The target is the STAS/SEC14 domain-containing protein from Owenweeksia hongkongensis.

Target sequence: MKHVFRILPEHKLIIELCGSSFGLDDYIEFKKREITHPDFNPEYDILSDLRCSNFTVPAKDVHKMVTFFKESIRLDIDRKGCLLTLEPLQTAYSMLFEKHMTDSIVTWKVCTTEVEALSWLHYPLSLTKLEEILEELKSESLM

Starting minibinder: MSRRDDDEDSAEDQALFLRFMEEGKLSDADLRRIVRRVVRGLARAAGGRPPFDDEAFKRAFERALQELARERR

In silico complex, binder last:
């Protein structure tokens, strides 16, 4: 599975589906495609679905991913992020990311259910619509 | 519904995280305290059942903390 995303201007939302192999170079290439996309807007909230990702990458690369994010994304814009996890390692890395971001106005939350994630983001779209988009992204990630 | 206990736990966890970022170390007792609070919080949000057990999360969190501490050298 590759990393895929969808930008939804009508919902002021970016949905990311993270791929099965989570490497530093793949993450950087993914974020560059996202932030250069014509519909990208740094004011949109972000839902990042990590539930299919295997964190087999060295933890030193996790720190570099955080550094790249902080250097590439404006952290002075008030918005919300959600990290959607299933496995213990996904959750642990996500919580460390969340703790590194407490010095910015971007507020991140780690959620283990889609309902929690939508509640945190103030239901920008319905659960049914979210699941439709995630299913479409999953199909796209396998192409 | 003890809001005072939640506020004290949150402040304590943030202080432990800040000390970890400064020193690169976290005692096993403090780590287990954070892990228990995290898993309990996830369980409450998910309707009462934890998504994983404390030991599985502790091992994952220790791995992540150790690598983060090594990057600060």
């Amino acid at each position: 599975m590759k990393h895929v995303f969808r930008i939804l201007p009508e919902h002021k939302l970016i949905i990311e589906l993270c791929g099965s192999s989570f490497g530093l170079d793949d993450y950087i290439e993914f974020k560059k495609r996202e932030i250069t996309h014509p519909d990208f807007n740094p004011e949109y909230d972000i839902l990042s679905d990590l539930r299919c990702s295997n964190f087999t990458v060295p933890a030193k690369d996790v720190h570099k991913m955080v550094t790249f994010f902080k250097e590439s994304i404006r952290l002075d814009i008030d918005r919300k992020g959600c990290l959607l996890t299933l496995e213990p390692l996904q959750t642990a890395y996500s919580m460390l990311f969340e703790k590194h971001m407490t010095d910015s106005i971007v507020t991140w939350k780690v959620c283990t259910t889609e309902v929690e994630a939508l509640s945190w983001l103030h239901y920008p779209l319905s659960l049914t619509k979210l699941e439709e988009i995630l299913e479409e992204l999953k199909s796209e990630s396998l192409m | 519904m003890s809001r005072r206990d939640d506020d004290e736990d949150s402040a304590e966890d943030q202080a432990l995280f800040l000390r970890f970022m400064e020193e690169g170390k976290l005692s096993d007792a403090d780590l287990r305290r954070i892990v228990r609070r995290v898993v309990r919080g996830l369980a409450r949000a998910a309707g009462g059942r934890p998504p994983f057990d404390d030991e599985a999360f502790k091992r994952a969190f220790e791995r992540a903390l150790q690598e983060l501490a090594r990057e600060r050298r």

Every structure and binding outcome here is computed rather than measured.

The first mutant combines P51H and F61K. The binder's loop residue P51 rests on target T112, and F61 in helix 3 lies against target A92 and L96. Is the pair affinity-enhancing, affinity-reducing or neutral? It is predicted to be strongly affinity-reducing, so the starting design remains the current lead. No reliable complex emerges. A charge on that nonpolar patch is a plausible cause, though either edit could be responsible.

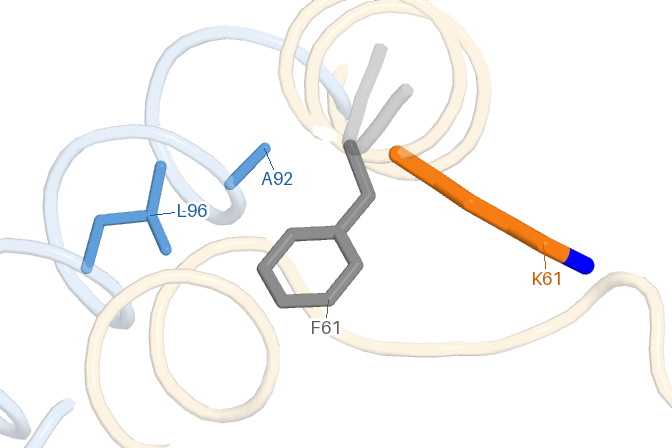
F61K overlaid on the earlier complex near target A92 and L96, with the old side chain gray, the new one orange and target residues blue. These views use one predicted model apiece and draw its polar contacts as dashes; the text goes by what most predictions agree on, which may be fewer bonds.

Next come L26I, V38T and A45G. Binder loop residue L26 has no lasting contact, while V38 and A45 in helix 2 meet target M95 and E116, respectively. How does binding change? The edits boost predicted binding, and all are kept. T38 stays on M95, G45 grazes target T113 and E116, and I26 remains out of contact. Binder L42 loses M95, but Q14 gains hydrogen bonds to target T102 and the K99 backbone, which may explain the shared gain.

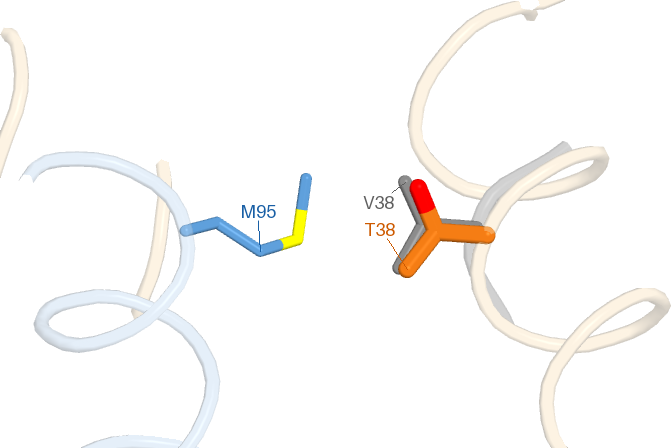
V38T beside target M95.

S10D and L16I alter helix 1 positions with no regular partner, and L42K replaces a helix 2 leucine touching target T112. Is this an improvement or a regression? A large predicted regression, and the edits are dropped. The binder cannot be placed with confidence, perhaps because lysine suits the leucine's site poorly.

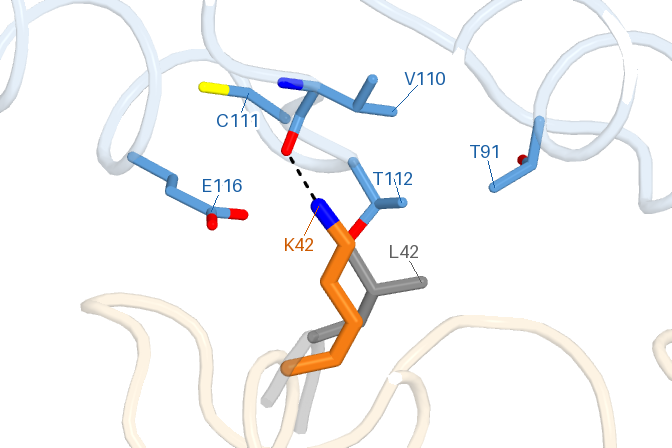
L42K among target T91, V110, T112 and E116.

Now take A46M, F52Y and E71M. A46 in helix 2 skims target T112, T113 and E116, loop residue F52 nestles against target E87, P88 and T91, and E71 in helix 3 meets target K60. Do the edits enhance affinity, reduce it or leave it alone? They sharply reduce predicted affinity and are discarded. No convincing binding arrangement appears. The larger methionine or the added hydroxyl might crowd the interface, but their effects cannot be separated.

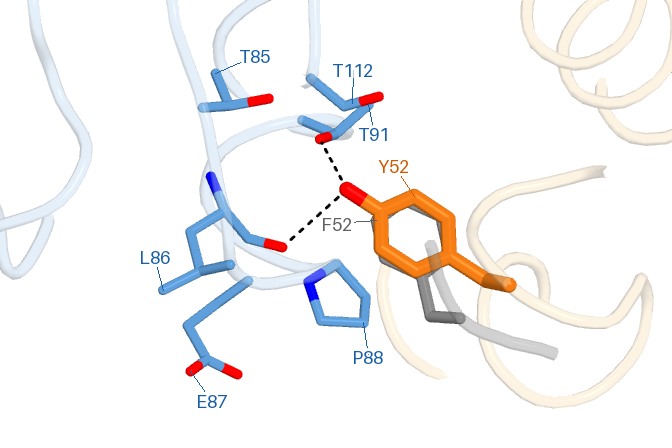
F52Y near target E87, P88 and T91.

Another mutant carries L42V, A60V and E71R. Binder L42 touches target T112, A60 in helix 3 sits against target P88 and L89, and E71 reaches target K60. What happens to binding? It erodes severely in the prediction, and the current lead stays. With no dependable complex to inspect, one guess is that branched valines fit these helical sites badly.

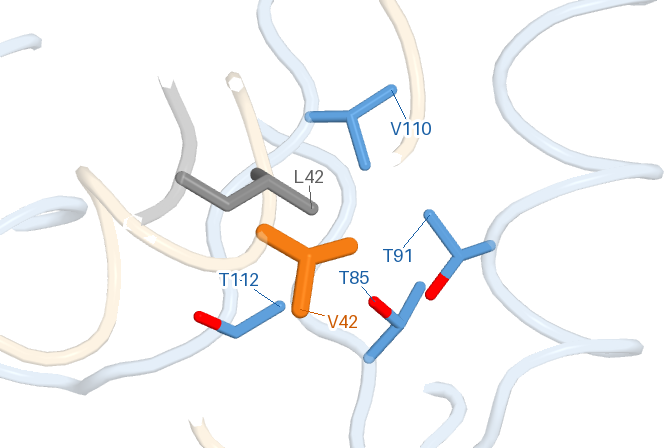
L42V superimposed on the earlier complex near target T91, V110 and T112.

Consider F17Y with A64I. F17 in helix 1 contacts target L96, K99 and H100, and A64 in helix 3 contacts target Y93. Is the pair a step forward or back? A step forward in predicted binding, and both edits carry on. Y17 trades H100 for target M95, while I64 spans target L89, A92, Y93 and L96. Among other shifts, binder M21 gains L96 and H100. Fuller coverage of this hydrophobic surface probably helps, though neither edit is tested alone.

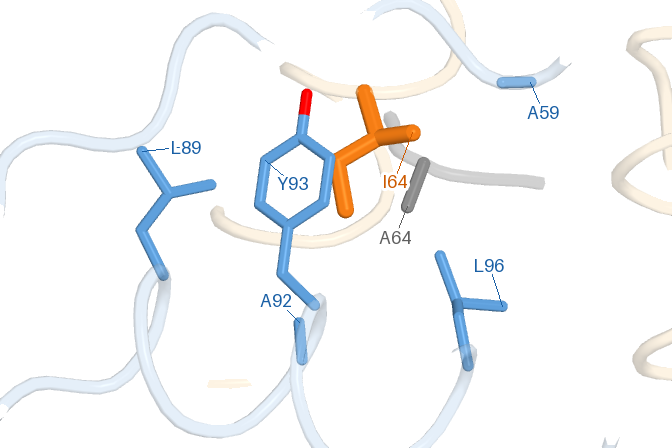
A64I with target L89, A92, Y93 and L96.

L68A and E71R change helix 3 residues that touch target A59 and P58, respectively. Would you class the mutant as enhancing, reducing or neutral? Its predicted effect is about neutral, and it is not adopted. A68 loses contact, but binder I64 picks up A59, possibly compensating. R71 keeps P58 while bringing a like charge near target K60.

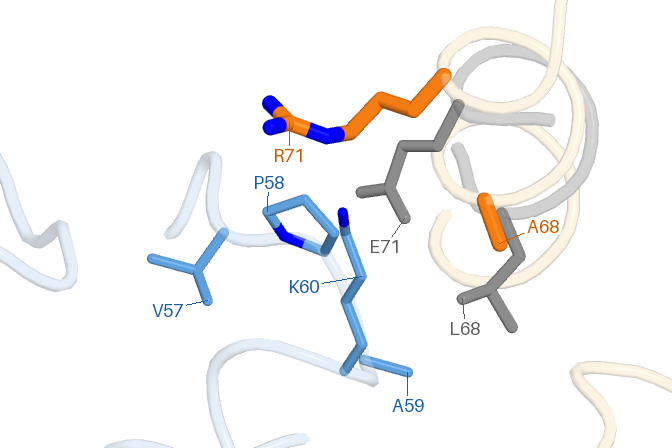
E71R and L68A near target P58, A59 and K60.

In the current lead, L42 lies against target M95, V110 and T112. What does L42K alone do to binding? It greatly erodes predicted binding and is rejected. This edit is enough to leave the binder without a reliable placement, probably because burying lysine's charge is costly.

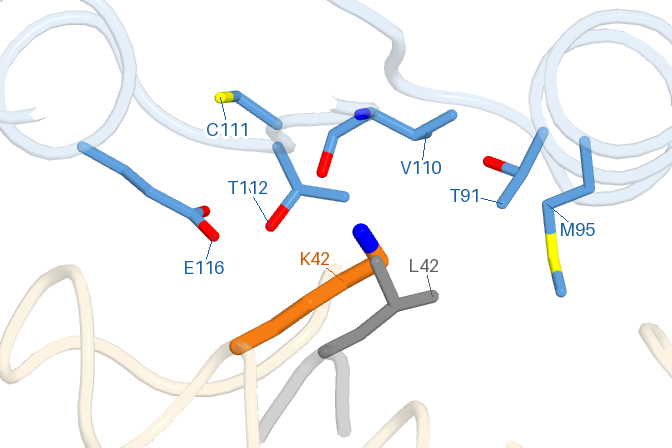
L42K beside target M95, V110 and T112.

M21Q, A60K and I64L arrive together. M21 in helix 1 touches target A59, V62, L96 and H100. In helix 3, A60 meets target P88 and L89, and I64 covers target L89, A92, Y93 and L96. Improvement or regression? A steep regression in modelled binding, so none is kept. The complex is too uncertain to read, but polar side chains at two largely nonpolar sites are reasonable suspects.

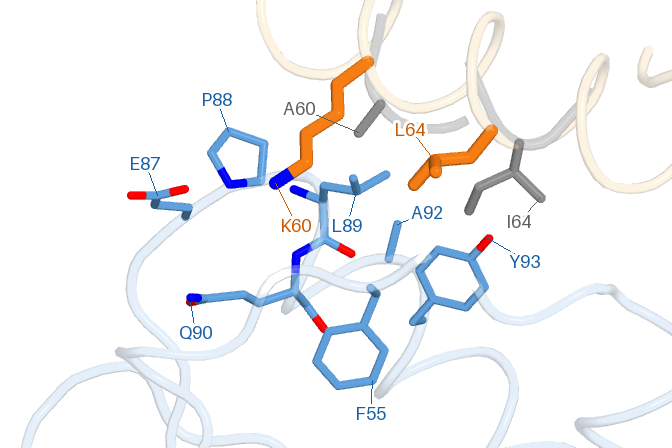
I64L and A60K overlaid on the earlier complex near target P88, L89, A92 and Y93.

F61R replaces the helix 3 ring that rests on target A92 and L96. Does affinity rise, fall or hold? Predicted affinity falls a long way, and the current lead stands. No credible complex forms, suggesting that this nonpolar patch cannot accommodate a charge, as the mutant containing F61K also hints.

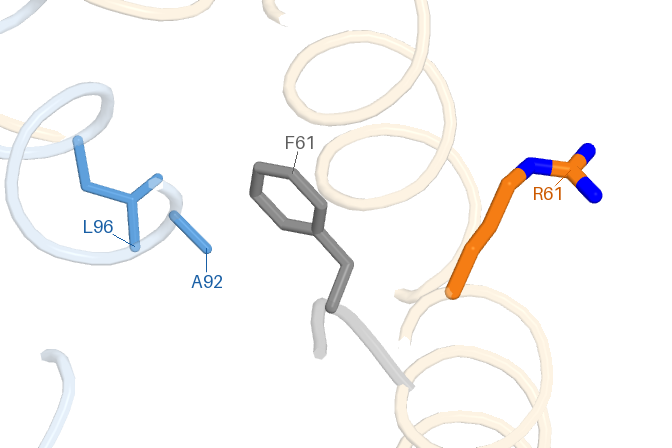
F61R superimposed on the earlier complex beside target A92 and L96.

A56M lengthens a helix 3 residue that only brushes target P88. How does binding respond? Predicted binding stays much as it is, and alanine is retained. Methionine makes fuller contact with P88, but perhaps buries too little extra surface to matter.

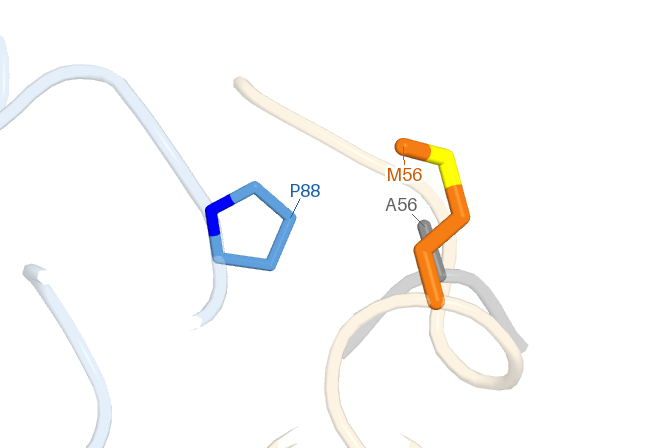
A56M next to target P88.

G45H adds a side chain where helix 2 grazes target E116. Is it better or worse than the current lead? It is predicted to bind worse, so glycine stays. H45 hydrogen-bonds to target K109 and leans on both K109 and E116. These added contacts do not explain the loss.

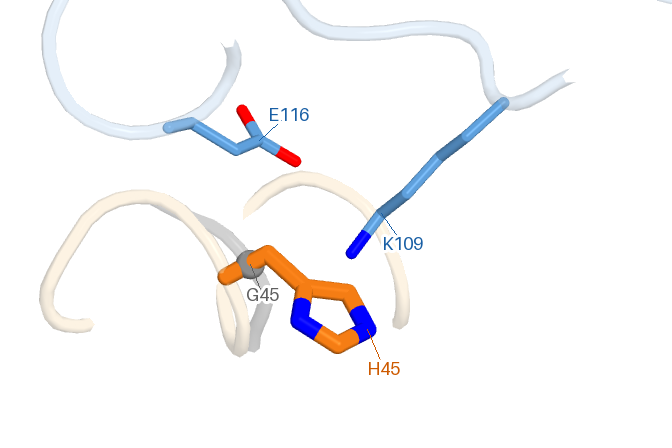
G45H with target K109 and E116.

D13T changes a helix 1 residue with no persistent target contact. Is it affinity-enhancing, affinity-reducing or neutral? Affinity-enhancing in the prediction, and it joins the current lead. T13 also stays clear of the target, but neighbouring Q14 now settles against target K99, while binder E71 loses target P58. Any benefit is presumably indirect.

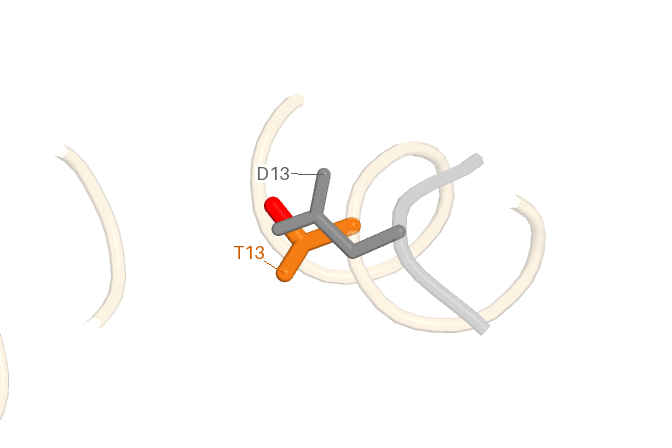
D13T, with no target residue close enough to draw.

R37F and L42K both fall in helix 2, where R37 has no stable contact and L42 now lightly touches target T91, V110 and T112. What is their effect on binding? They erode predicted binding heavily and are set aside. The binder's position becomes uncertain. L42K could account for this, given its result alone, so little is learned about R37F.

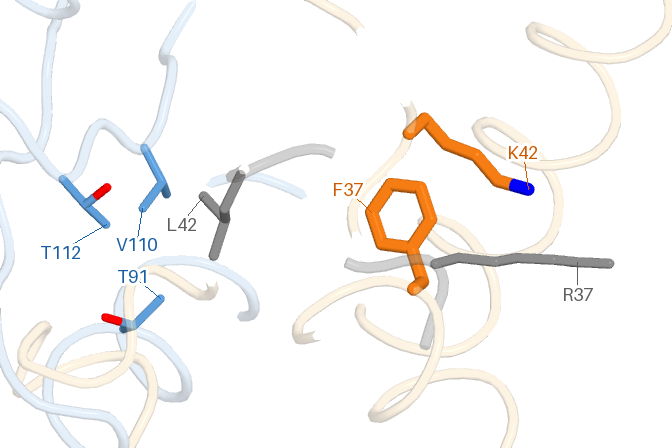
L42K and R37F laid over the earlier complex near target T91, V110 and T112.

F61L swaps the binder's aromatic ring on target A92 and L96 for an aliphatic side chain. Is that an improvement or a regression? A predicted improvement, and it is carried forward. L61 keeps only A92, and binder F57 loses target P88, so the contacts do not account for the gain. Leucine may fit more easily while preserving the nonpolar character that lysine and arginine remove.

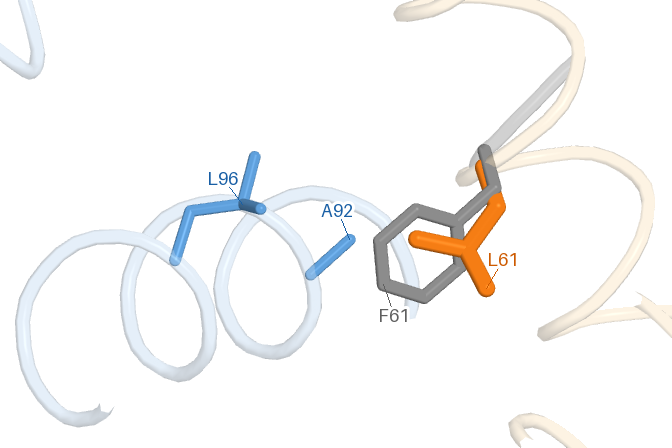
F61L beside target A92 and L96.

E67D shortens a helix 3 side chain that skims target P58 and A59. How would you classify its effect on affinity? Roughly neutral as computed, leaving the current lead in place. D67 brushes target Y93, and binder E71 loses a hydrogen bond to the backbone of target K60. Both acids seem peripheral at position 67.

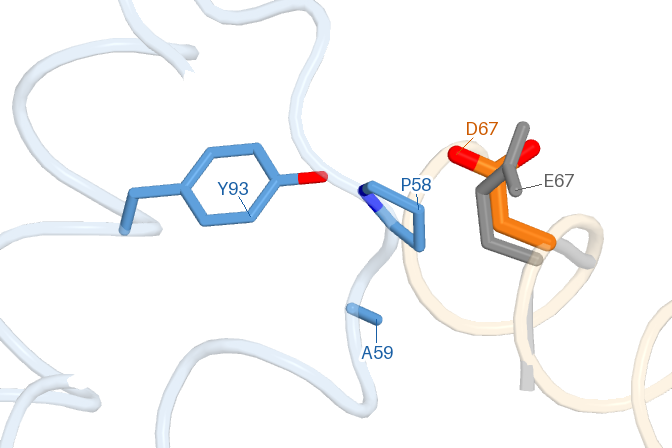
E67D near target P58, A59 and Y93.

M21L alters the helix 1 residue now lying against target H63, L96 and H100. How does it change binding? It erodes predicted binding, and methionine stays. L21 retains only H100, and binder E71 loses its hydrogen bond to the target K60 backbone. Methionine's longer, flexible reach probably matters here.

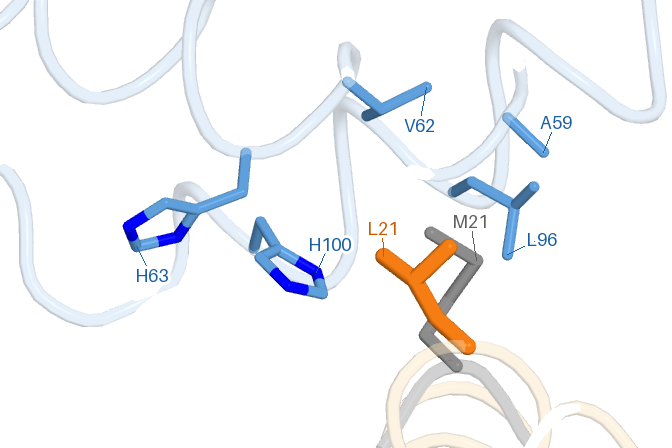
M21L among target H63, L96 and H100.

The best design overall carries D13T, F17Y, L26I, V38T, A45G, F61L and A64I. It has a confidently modelled interface and is predicted to bind far better than the starting design.

Final sequence: MSRRDDDEDSAETQALYLRFMEEGKISDADLRRIVRRTVRGLARGAGGRPPFDDEAFKRALERILQELARERR

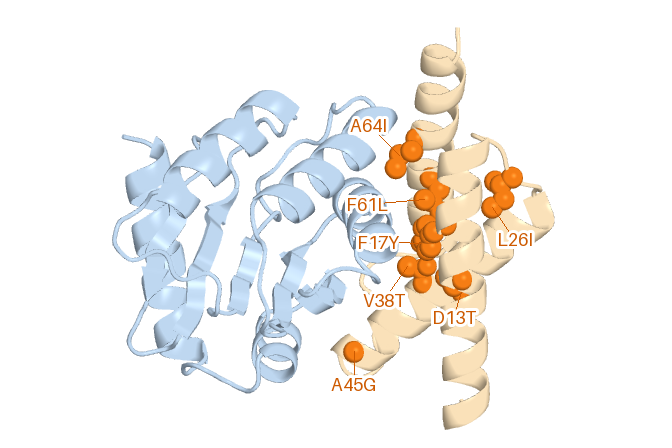
The final complex, with the target pale blue, the binder pale orange and side chains that differ from the start as orange spheres.

The predictions favor a binder that covers target P88, L89, A92, Y93, M95 and L96 with largely nonpolar side chains. Binder F52, F57, A60, L61 and I64 supply these from the loop and helix 3, joined by Y17, F20 and M21 from helix 1. Leucine is preferred to phenylalanine at 61, and methionine to leucine at 21, while Y17 and I64 are supported only as a pair. In helix 2, the predictions favor leucine at 42, against target M95 and T112, and glycine over histidine at 45. Polar residues add hydrogen bonds around this core: binder Q14 to target T102 and the K99 backbone, and binder E71 to the backbone of target A59 and K60.

The clearest thing to avoid is a positive charge at binder position 42 or 61. Enlarging A60 or adding a hydroxyl to F52 also calls for caution, although those edits appear only alongside others. Extra contacts at 45 or 56 do not by themselves improve predicted binding.